# Shaping a nanobody against a Roadblock/LAMTOR2 domain protein

The target, a Roadblock/LAMTOR2 domain-containing protein from Chloroflexota: MDSKQVLTRTKAGRRFMGFMRALNRGSEQDVRGLVENDITDDALNAHSAEVWEAQLQYIRAMSGGLRVVNVIAEDEYRVVVLMQAHDNERLHVIDMAVEEDFPHRVAQFIQRLA

The starting binder, a nanobody: EVQLQASGGGLVQAGGSLRLSCAASGSIFRVLDMAWYRQSPGKERELVAKSDVVTTSYADSVKGRFTISNDAAKNTVDLQMNSLKPEDTAVYYCNARVPKSPIYAGDYEDVWGQGTQVTVSS

Structure prediction before any mutation:
Amino acid sequence: MDSKQVLTRTKAGRRFMGFMRALNRGSEQDVRGLVENDITDDALNAHSAEVWEAQLQYIRAMSGGLRVVNVIAEDEYRVVVLMQAHDNERLHVIDMAVEEDFPHRVAQFIQRLA
Amino acid sequence: EVQLQASGGGLVQAGGSLRLSCAASGSIFRVLDMAWYRQSPGKERELVAKSDVVTTSYADSVKGRFTISNDAAKNTVDLQMNSLKPEDTAVYYCNARVPKSPIYAGDYEDVWGQGTQVTVSS
Repeated sequence: MDSKQVLTRTKAGRRFMGFMRALNRGSEQDVRGLVENDITDDALNAHSAEVWEAQLQYIRAMSGGLRVVNVIAEDEYRVVVLMQAHDNERLHVIDMAVEEDFPHRVAQFIQRLA
Repeated sequence: EVQLQASGGGLVQAGGSLRLSCAASGSIFRVLDMAWYRQSPGKERELVAKSDVVTTSYADSVKGRFTISNDAAKNTVDLQMNSLKPEDTAVYYCNARVPKSPIYAGDYEDVWGQGTQVTVSS
């Protein structure tokens, strides 16, 4: 089963695919929309919406967009995904978790170089 | 408050096997990396095995005998210890790198379990 098929199986996987599609488009409106609609209140209490927007814009800008290479770990509410940057082919790891309650908004989105 | 619960220690004869398990609870955020350390009497605590999301590493003294496995989605790490020797006798501690931020990998703290005794008799 390829990595994209794996990511359709769980709440976290499906949210990840949608989240990354918007981030890869990368406009200011796309990123603002993610932060306004798809981040939990607790995560926004840890860092403001402006901080979230700046980090997401930074990830988009430094990578040129990220494509899935491999799913490292998958659970109903968490995915850890190996990604490759479009602009420089560097590898990144995205660790994303979602809340268990509907609508399963993003509670954690941590990027690091692999 | 994040807590690490380690289990699986005990007494075993040389050449035997044990499996240690460690689970993290109480974290708002999912744990980044997990590791096993050990401390023998009269020695400093040393890294035994570490599992980050991409790689594993082992102390030279345990390579080929010990295997770390990580379930990042469940915040658990196991250490399979085979071909045990008396010099493996130690208190084994699990360790986790726990995020303090939902977005920055560099904002974390190290959390330690209480340890579990492993004793290997000749």

The site has a helical part, including target A46, V51, W52 and Q55 with the loop residue H47, and a strand part, including R78, D95 and Q108 to R112. The binder's CDR3 loop reaches the helices and adjoining strand, while CDR1 and CDR2 face the strands. Numbering is sequential along each chain and follows no antibody scheme. Every structure and binding effect here is predicted; none is measured.

## 1. S101Y

Binder S101, in CDR3, hydrogen-bonds to target H47. The S101Y variant is predicted to lose much of its affinity. It has no reliable pose, but a bulky ring probably cannot place its hydroxyl where serine does. The starting design remains the running best.

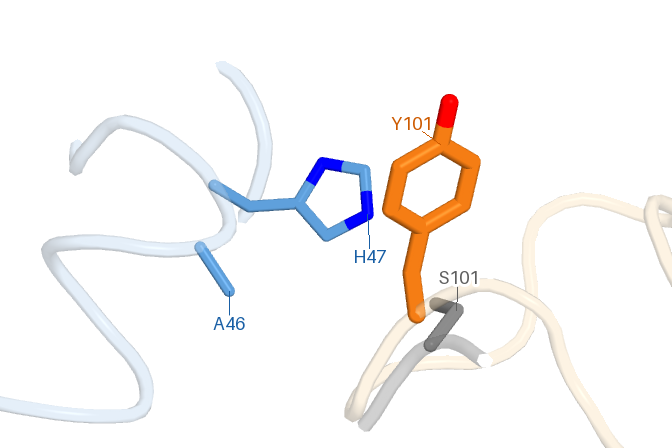
S101Y beside target A46 and H47, with the old side chain gray, the new one orange and target residues blue. The close-ups each come from a single predicted structure, whose polar contacts are dashed; the description keeps to bonds found in a majority of the models.

## 2. L32P

Binder L32, in CDR1, only grazes target D95, I110 and R112. In a word, the prediction for L32P is worse. Its placement is uncertain. Proline lacks an amide hydrogen and restricts the backbone, which may distort the loop. L32 stays.

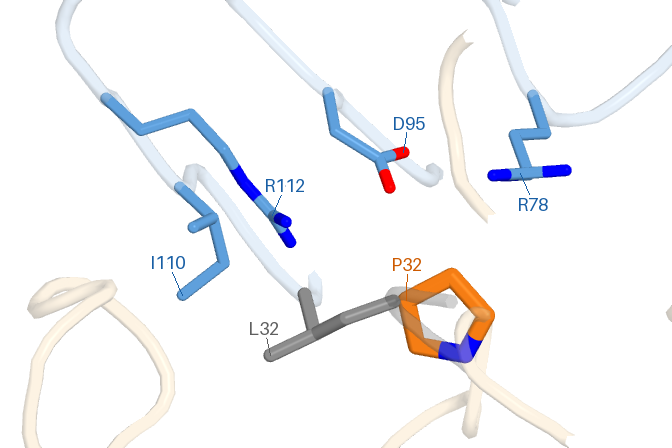
L32P near target R78, D95, I110 and R112.

## 3. I103N and Y104T

In CDR3, binder I103 packs against target H47, W52 and Q55, and Y104 against H47, V51 and Q55. Should both substitutions be adopted, the target is expected to be held far more weakly. No convincing complex emerges. Small polar side chains probably cover this largely nonpolar patch poorly, though the two effects cannot be separated. Neither is kept.

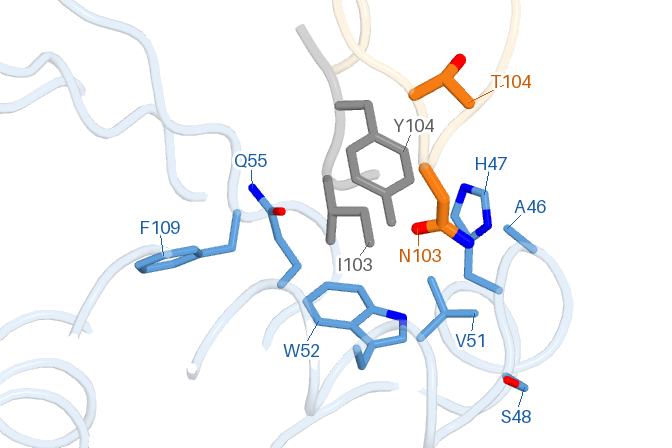
I103N and Y104T with target H47, V51, W52 and Q55.

## 4. F29I and R30S

In CDR1, binder F29 brushes target A107 and Q108. Binder R30 lies against target R78, another positive residue, and hydrogen-bonds through its backbone to Q108. The double variant gains predicted affinity.

I29 now packs on Q108 and forms a backbone hydrogen bond to R78, while S30 hydrogen-bonds to D95 and Q108. Relief of charge repulsion and a closer polar fit plausibly help, although neither substitution is tested alone. This design becomes the running best.

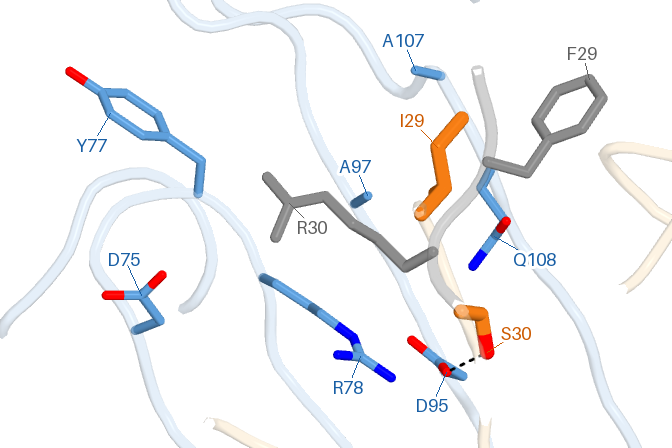
F29I and R30S with target R78, D95, A107 and Q108.

## 5. I103V

Binder I103 rests on target H47, W52 and Q55. The predicted verdict on I103V is worse. Valine touches W52, Q55 and L56 but not H47. Binder P102 also loses target A43, and Y104 loses H47 and V51. One carbon fewer seems to unsettle the neighboring loop residues as well, so isoleucine stays.

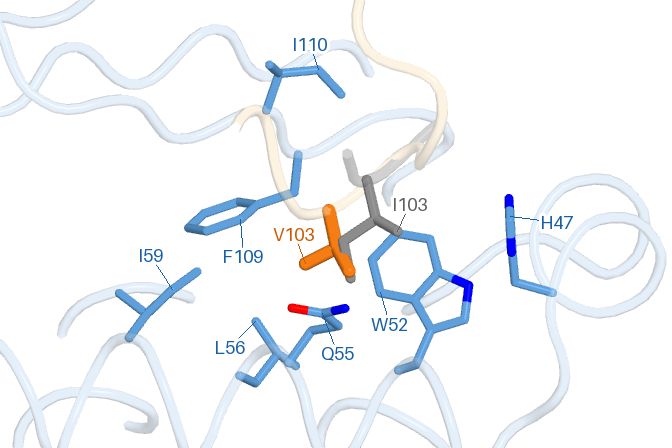
I103V among target H47, W52, Q55 and L56.

## 6. D52N and P99A

Binder D52, in CDR2, lies at the fringe of target R112, and P99, in CDR3, packs against target I110. With D52N and P99A, the target is predicted to be held more tightly.

N52 only skims R112 and A114, and A99 hardly reaches I110. Elsewhere, binder P102 gains contact with target Q108, and the backbone bond of I29 moves from R78 to Q108. The new side chains' contacts do not explain the gain; the loops may simply settle differently. Both substitutions enter the running best.

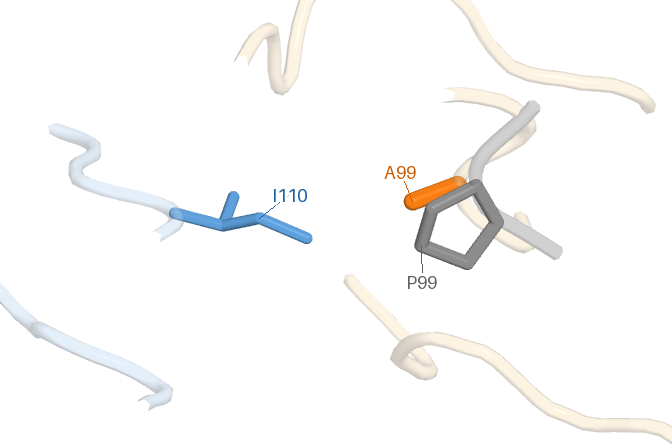
P99A beside target I110.

## 7. I29S and A99V

Binder I29 makes a backbone hydrogen bond to target Q108, and A99 sits at the edge of I110. This variant loses a great deal of predicted affinity.

S29 keeps the bond and touches R78, and V99 packs on I110. Binder I28 and V31 gain backbone bonds to R78, but the binder loses the bonds from S30 to D95 and from A72 to R78, along with P102's contact with Q108. The rearrangement apparently costs more than it adds, and the pair is dropped.

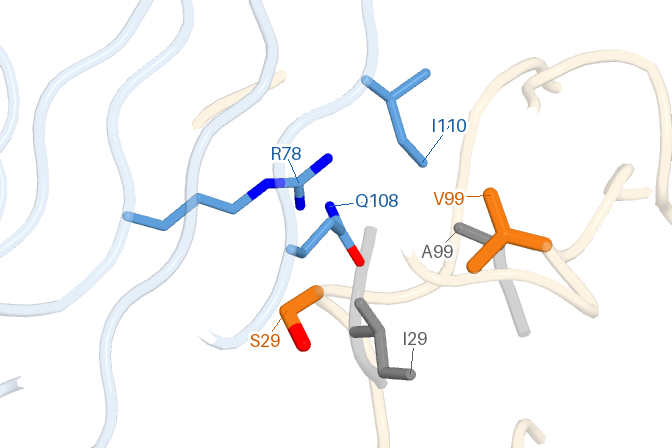
I29S and A99V with target R78, Q108 and I110.

## 8. I29Y and S101L

Binder I29 bonds to target Q108 through its backbone, and S101 bonds to H47. Summed up briefly, the prediction is far worse. No dependable pose is found. Leucine cannot offer serine's hydroxyl, which may be explanation enough, so the effect of Y29 is unknown. The running best stands.

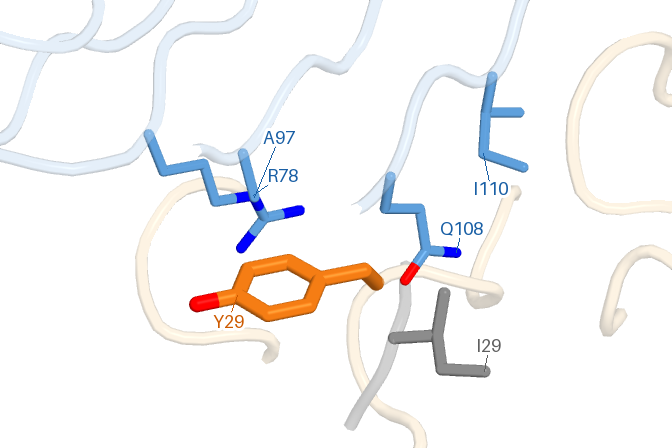
I29Y near target R78, A97, Q108 and I110.

## 9. P102F

Binder P102 nestles among target A46, H47, W52 and Q108, and its backbone hydrogen-bonds to that of F109. Should P102F be adopted, the modelled hold on the target becomes far weaker. The variant cannot be placed with confidence. Proline probably both fits this recess and shapes the loop for backbone pairing, whereas phenylalanine is larger and less constrained. P102 stays.

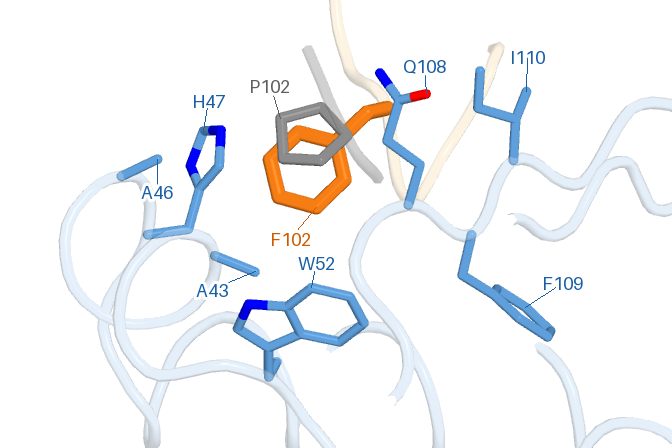
P102F among target A46, H47, W52, Q108 and F109.

## 10. S30T and P102F

Binder S30 hydrogen-bonds to target D95, and P102 sits between the helical patch and the strand. The variant suffers a large predicted loss of affinity, again without a trustworthy pose. Because P102F does this alone, the result shows only that S30T does not rescue it. Neither is carried forward.

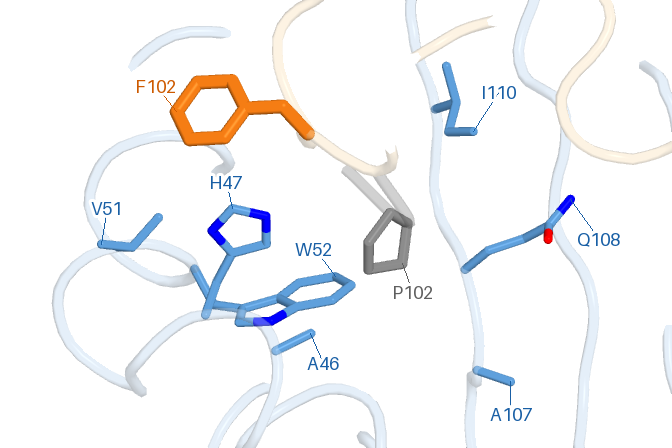
P102F with target A46, H47, W52 and Q108.

## 11. L32N

In the running best, binder L32 packs on target R112 and makes a backbone hydrogen bond to it. The short verdict on L32N is a far worse prediction. Asparagine still touches and hydrogen-bonds to R112, while binder P102 loses Q108. These modest changes hardly account for so large a drop, though leucine may better suit the hydrocarbon stem of arginine. L32 is retained.

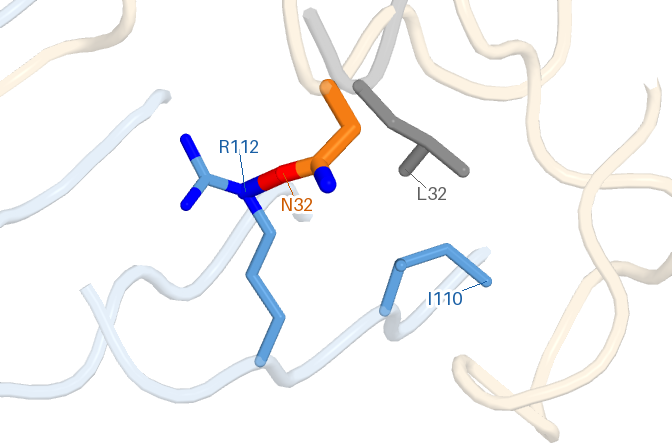
L32N beside target I110 and R112.

## 12. S30F and L32W

Binder S30 bonds to target D95, and L32 lies along R112. With both substitutions, the target is expected to be held much more weakly.

F30 packs on R78 and V80, and W32 on V93 and R112. However, the hydrogen bonds from binder positions 29, 30, 32 and 72 disappear, as does P102's contact with Q108. The two rings seem to buy packing at the expense of polar contacts with the strands. The pair is discarded.

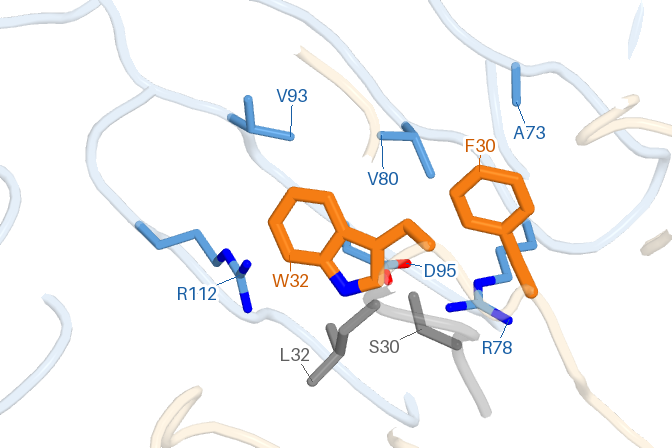
S30F and L32W with target R78, V80, V93, D95 and R112.

## 13. S101M

Binder S101 supplies a hydrogen bond to target H47. The S101M variant is computed to lose affinity sharply, and its pose is uncertain. Flexible methionine fares poorly, as tyrosine does, suggesting that the position needs small size, a well-placed hydroxyl, or both. Serine stays.

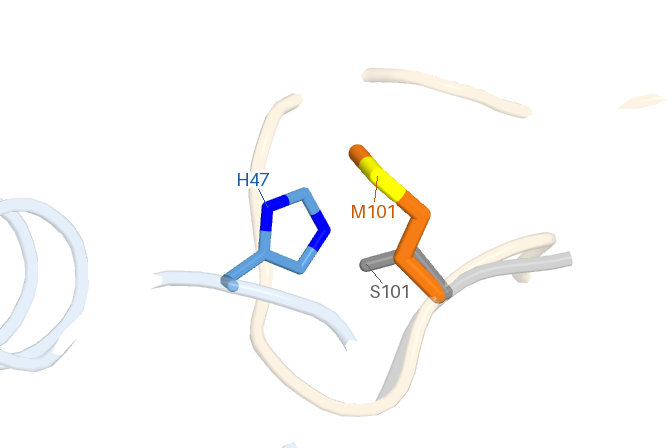
S101M beside target H47.

## 14. V53G

Binder V53, in CDR2, packs against target I72 in the running best. In a word, V53G is predicted to be worse.

Glycine scarcely reaches I72. Binder I28, I29 and V31 gain contacts with target R78, but S30 loses its bond to D95, and L32 and V54 lose their packing on R112 and A114. Valine probably acts as a nonpolar support that helps seat both loops, and it is kept.

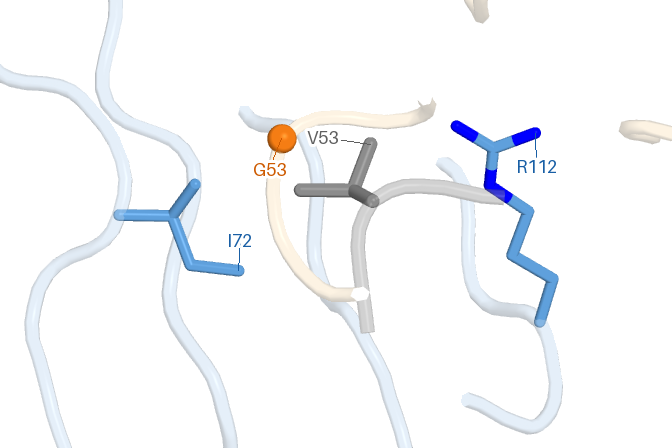
V53G near target I72 and R112.

## 15. L32F and S101A

Binder L32 packs on and bonds to target R112, while S101 bonds to H47. Should these substitutions be adopted, the predicted grip weakens greatly.

F32 preserves both R112 contacts and adds I110. A101 touches H47 without a hydrogen bond; binder P102 loses H47 and I103 gains F109. Since alanine is small, the missing hydroxyl is a plausible cause, but F32 may share the responsibility. The running best is unchanged.

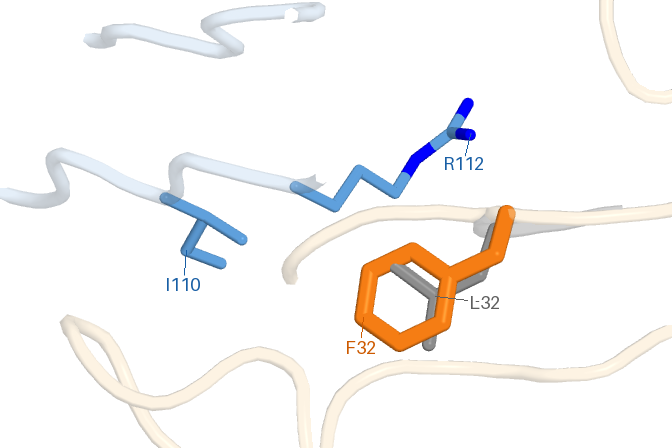
L32F beside target I110 and R112.

## 16. I103L

Binder I103 packs on target H47, W52 and Q55. The I103L variant gains affinity in the prediction. Leucine keeps all three contacts and adds V51. It matches isoleucine in size but branches one carbon farther from the backbone, which appears to fit the helical surface better. This design becomes the running best.

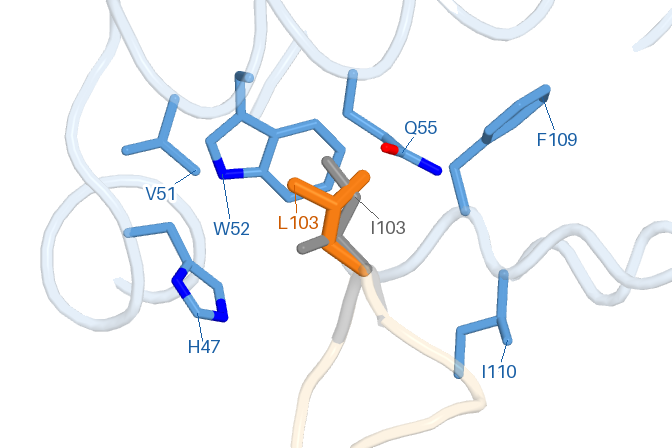
I103L among target H47, V51, W52 and Q55.

## 17. D33W and L103F

Binder D33, in CDR1, only grazes target R112, while L103 covers H47, V51, W52 and Q55. Put briefly, the computed outcome is far worse.

W33 finds no lasting contact with the target. F103 reaches L56 and F109 but leaves H47. Binder I29 gains packing on Q108, yet P102 loses W52 and A105 loses R112. The ring may displace CDR3, although removing an acid near R112 could also matter. Both substitutions are dropped.

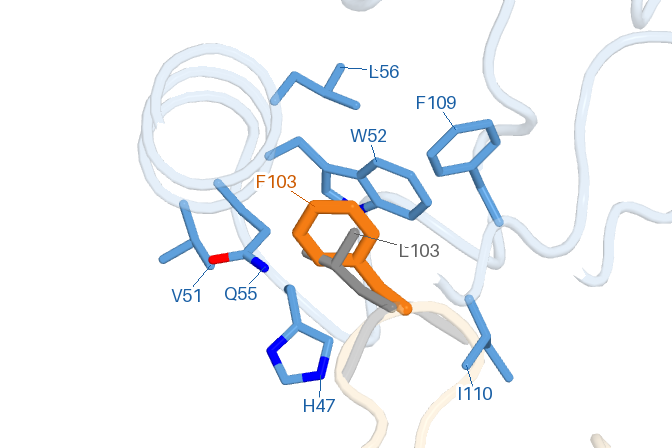
L103F among target H47, V51, W52, Q55, L56 and F109.

## 18. S30N and S101D

Binder S30 and S101 hydrogen-bond to target D95 and H47, respectively. With S30N and S101D, the target is predicted to be held far more weakly. No credible pose results. Both replacements can form hydrogen bonds, so reach, geometry or the added charge may be at fault, at either position. Both serines stay.

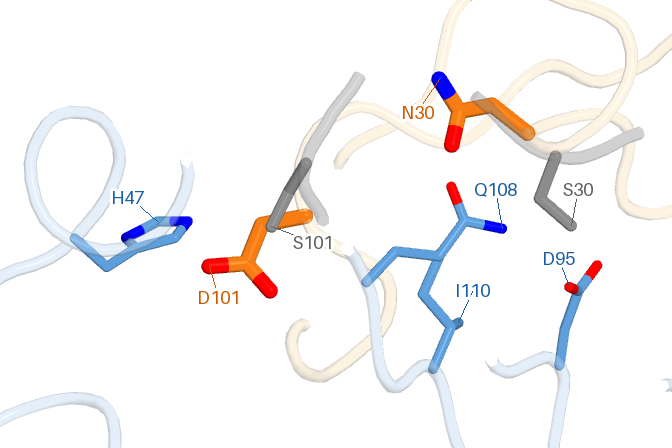
S30N and S101D with target H47, D95, Q108 and I110.

## What the target wants

The best design overall is design 16: EVQLQASGGGLVQAGGSLRLSCAASGSIISVLDMAWYRQSPGKERELVAKSNVVTTSYADSVKGRFTISNDAAKNTVDLQMNSLKPEDTAVYYCNARVAKSPLYAGDYEDVWGQGTQVTVSS

It carries F29I, R30S, D52N, P99A and I103L. Its modelled interface is confident, and its predicted binding is far better than that of the start.

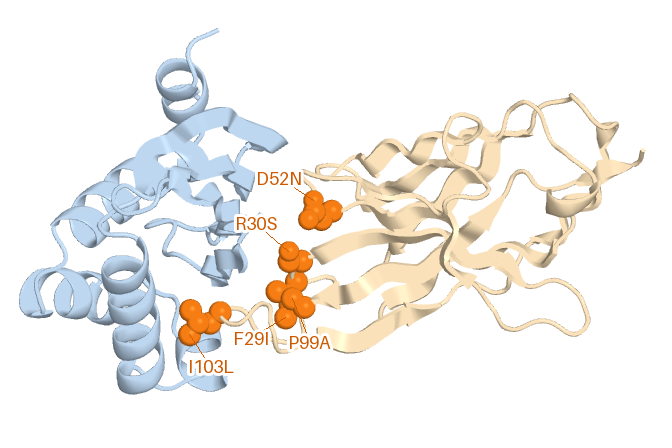
The final complex, with the target pale blue, the binder pale orange and side chains that differ from the start as orange spheres.

At the helical patch, the predictions favor a closely fitted CDR3: serine at binder 101 to bond with target H47, proline at 102 to pair with the F109 backbone, and leucine at 103 to cover H47, V51, W52 and Q55. Y104 lies alongside, though it is never varied alone.

Along the strands, they favor serine at binder 30 to bond with target D95, accompanied by I29, and mid-sized nonpolar side chains at 32 and 53 against target R112 and I72. N52 and A99 help as a pair, for reasons that remain unclear.

The predictions argue against replacing S101, P102 or L32, shrinking positions 53 or 103, and adding aromatic bulk to CDR1. A positive side chain beside target R78 is probably also best avoided. Added packing appears to be a poor trade when it displaces the contacts that already seat the loops.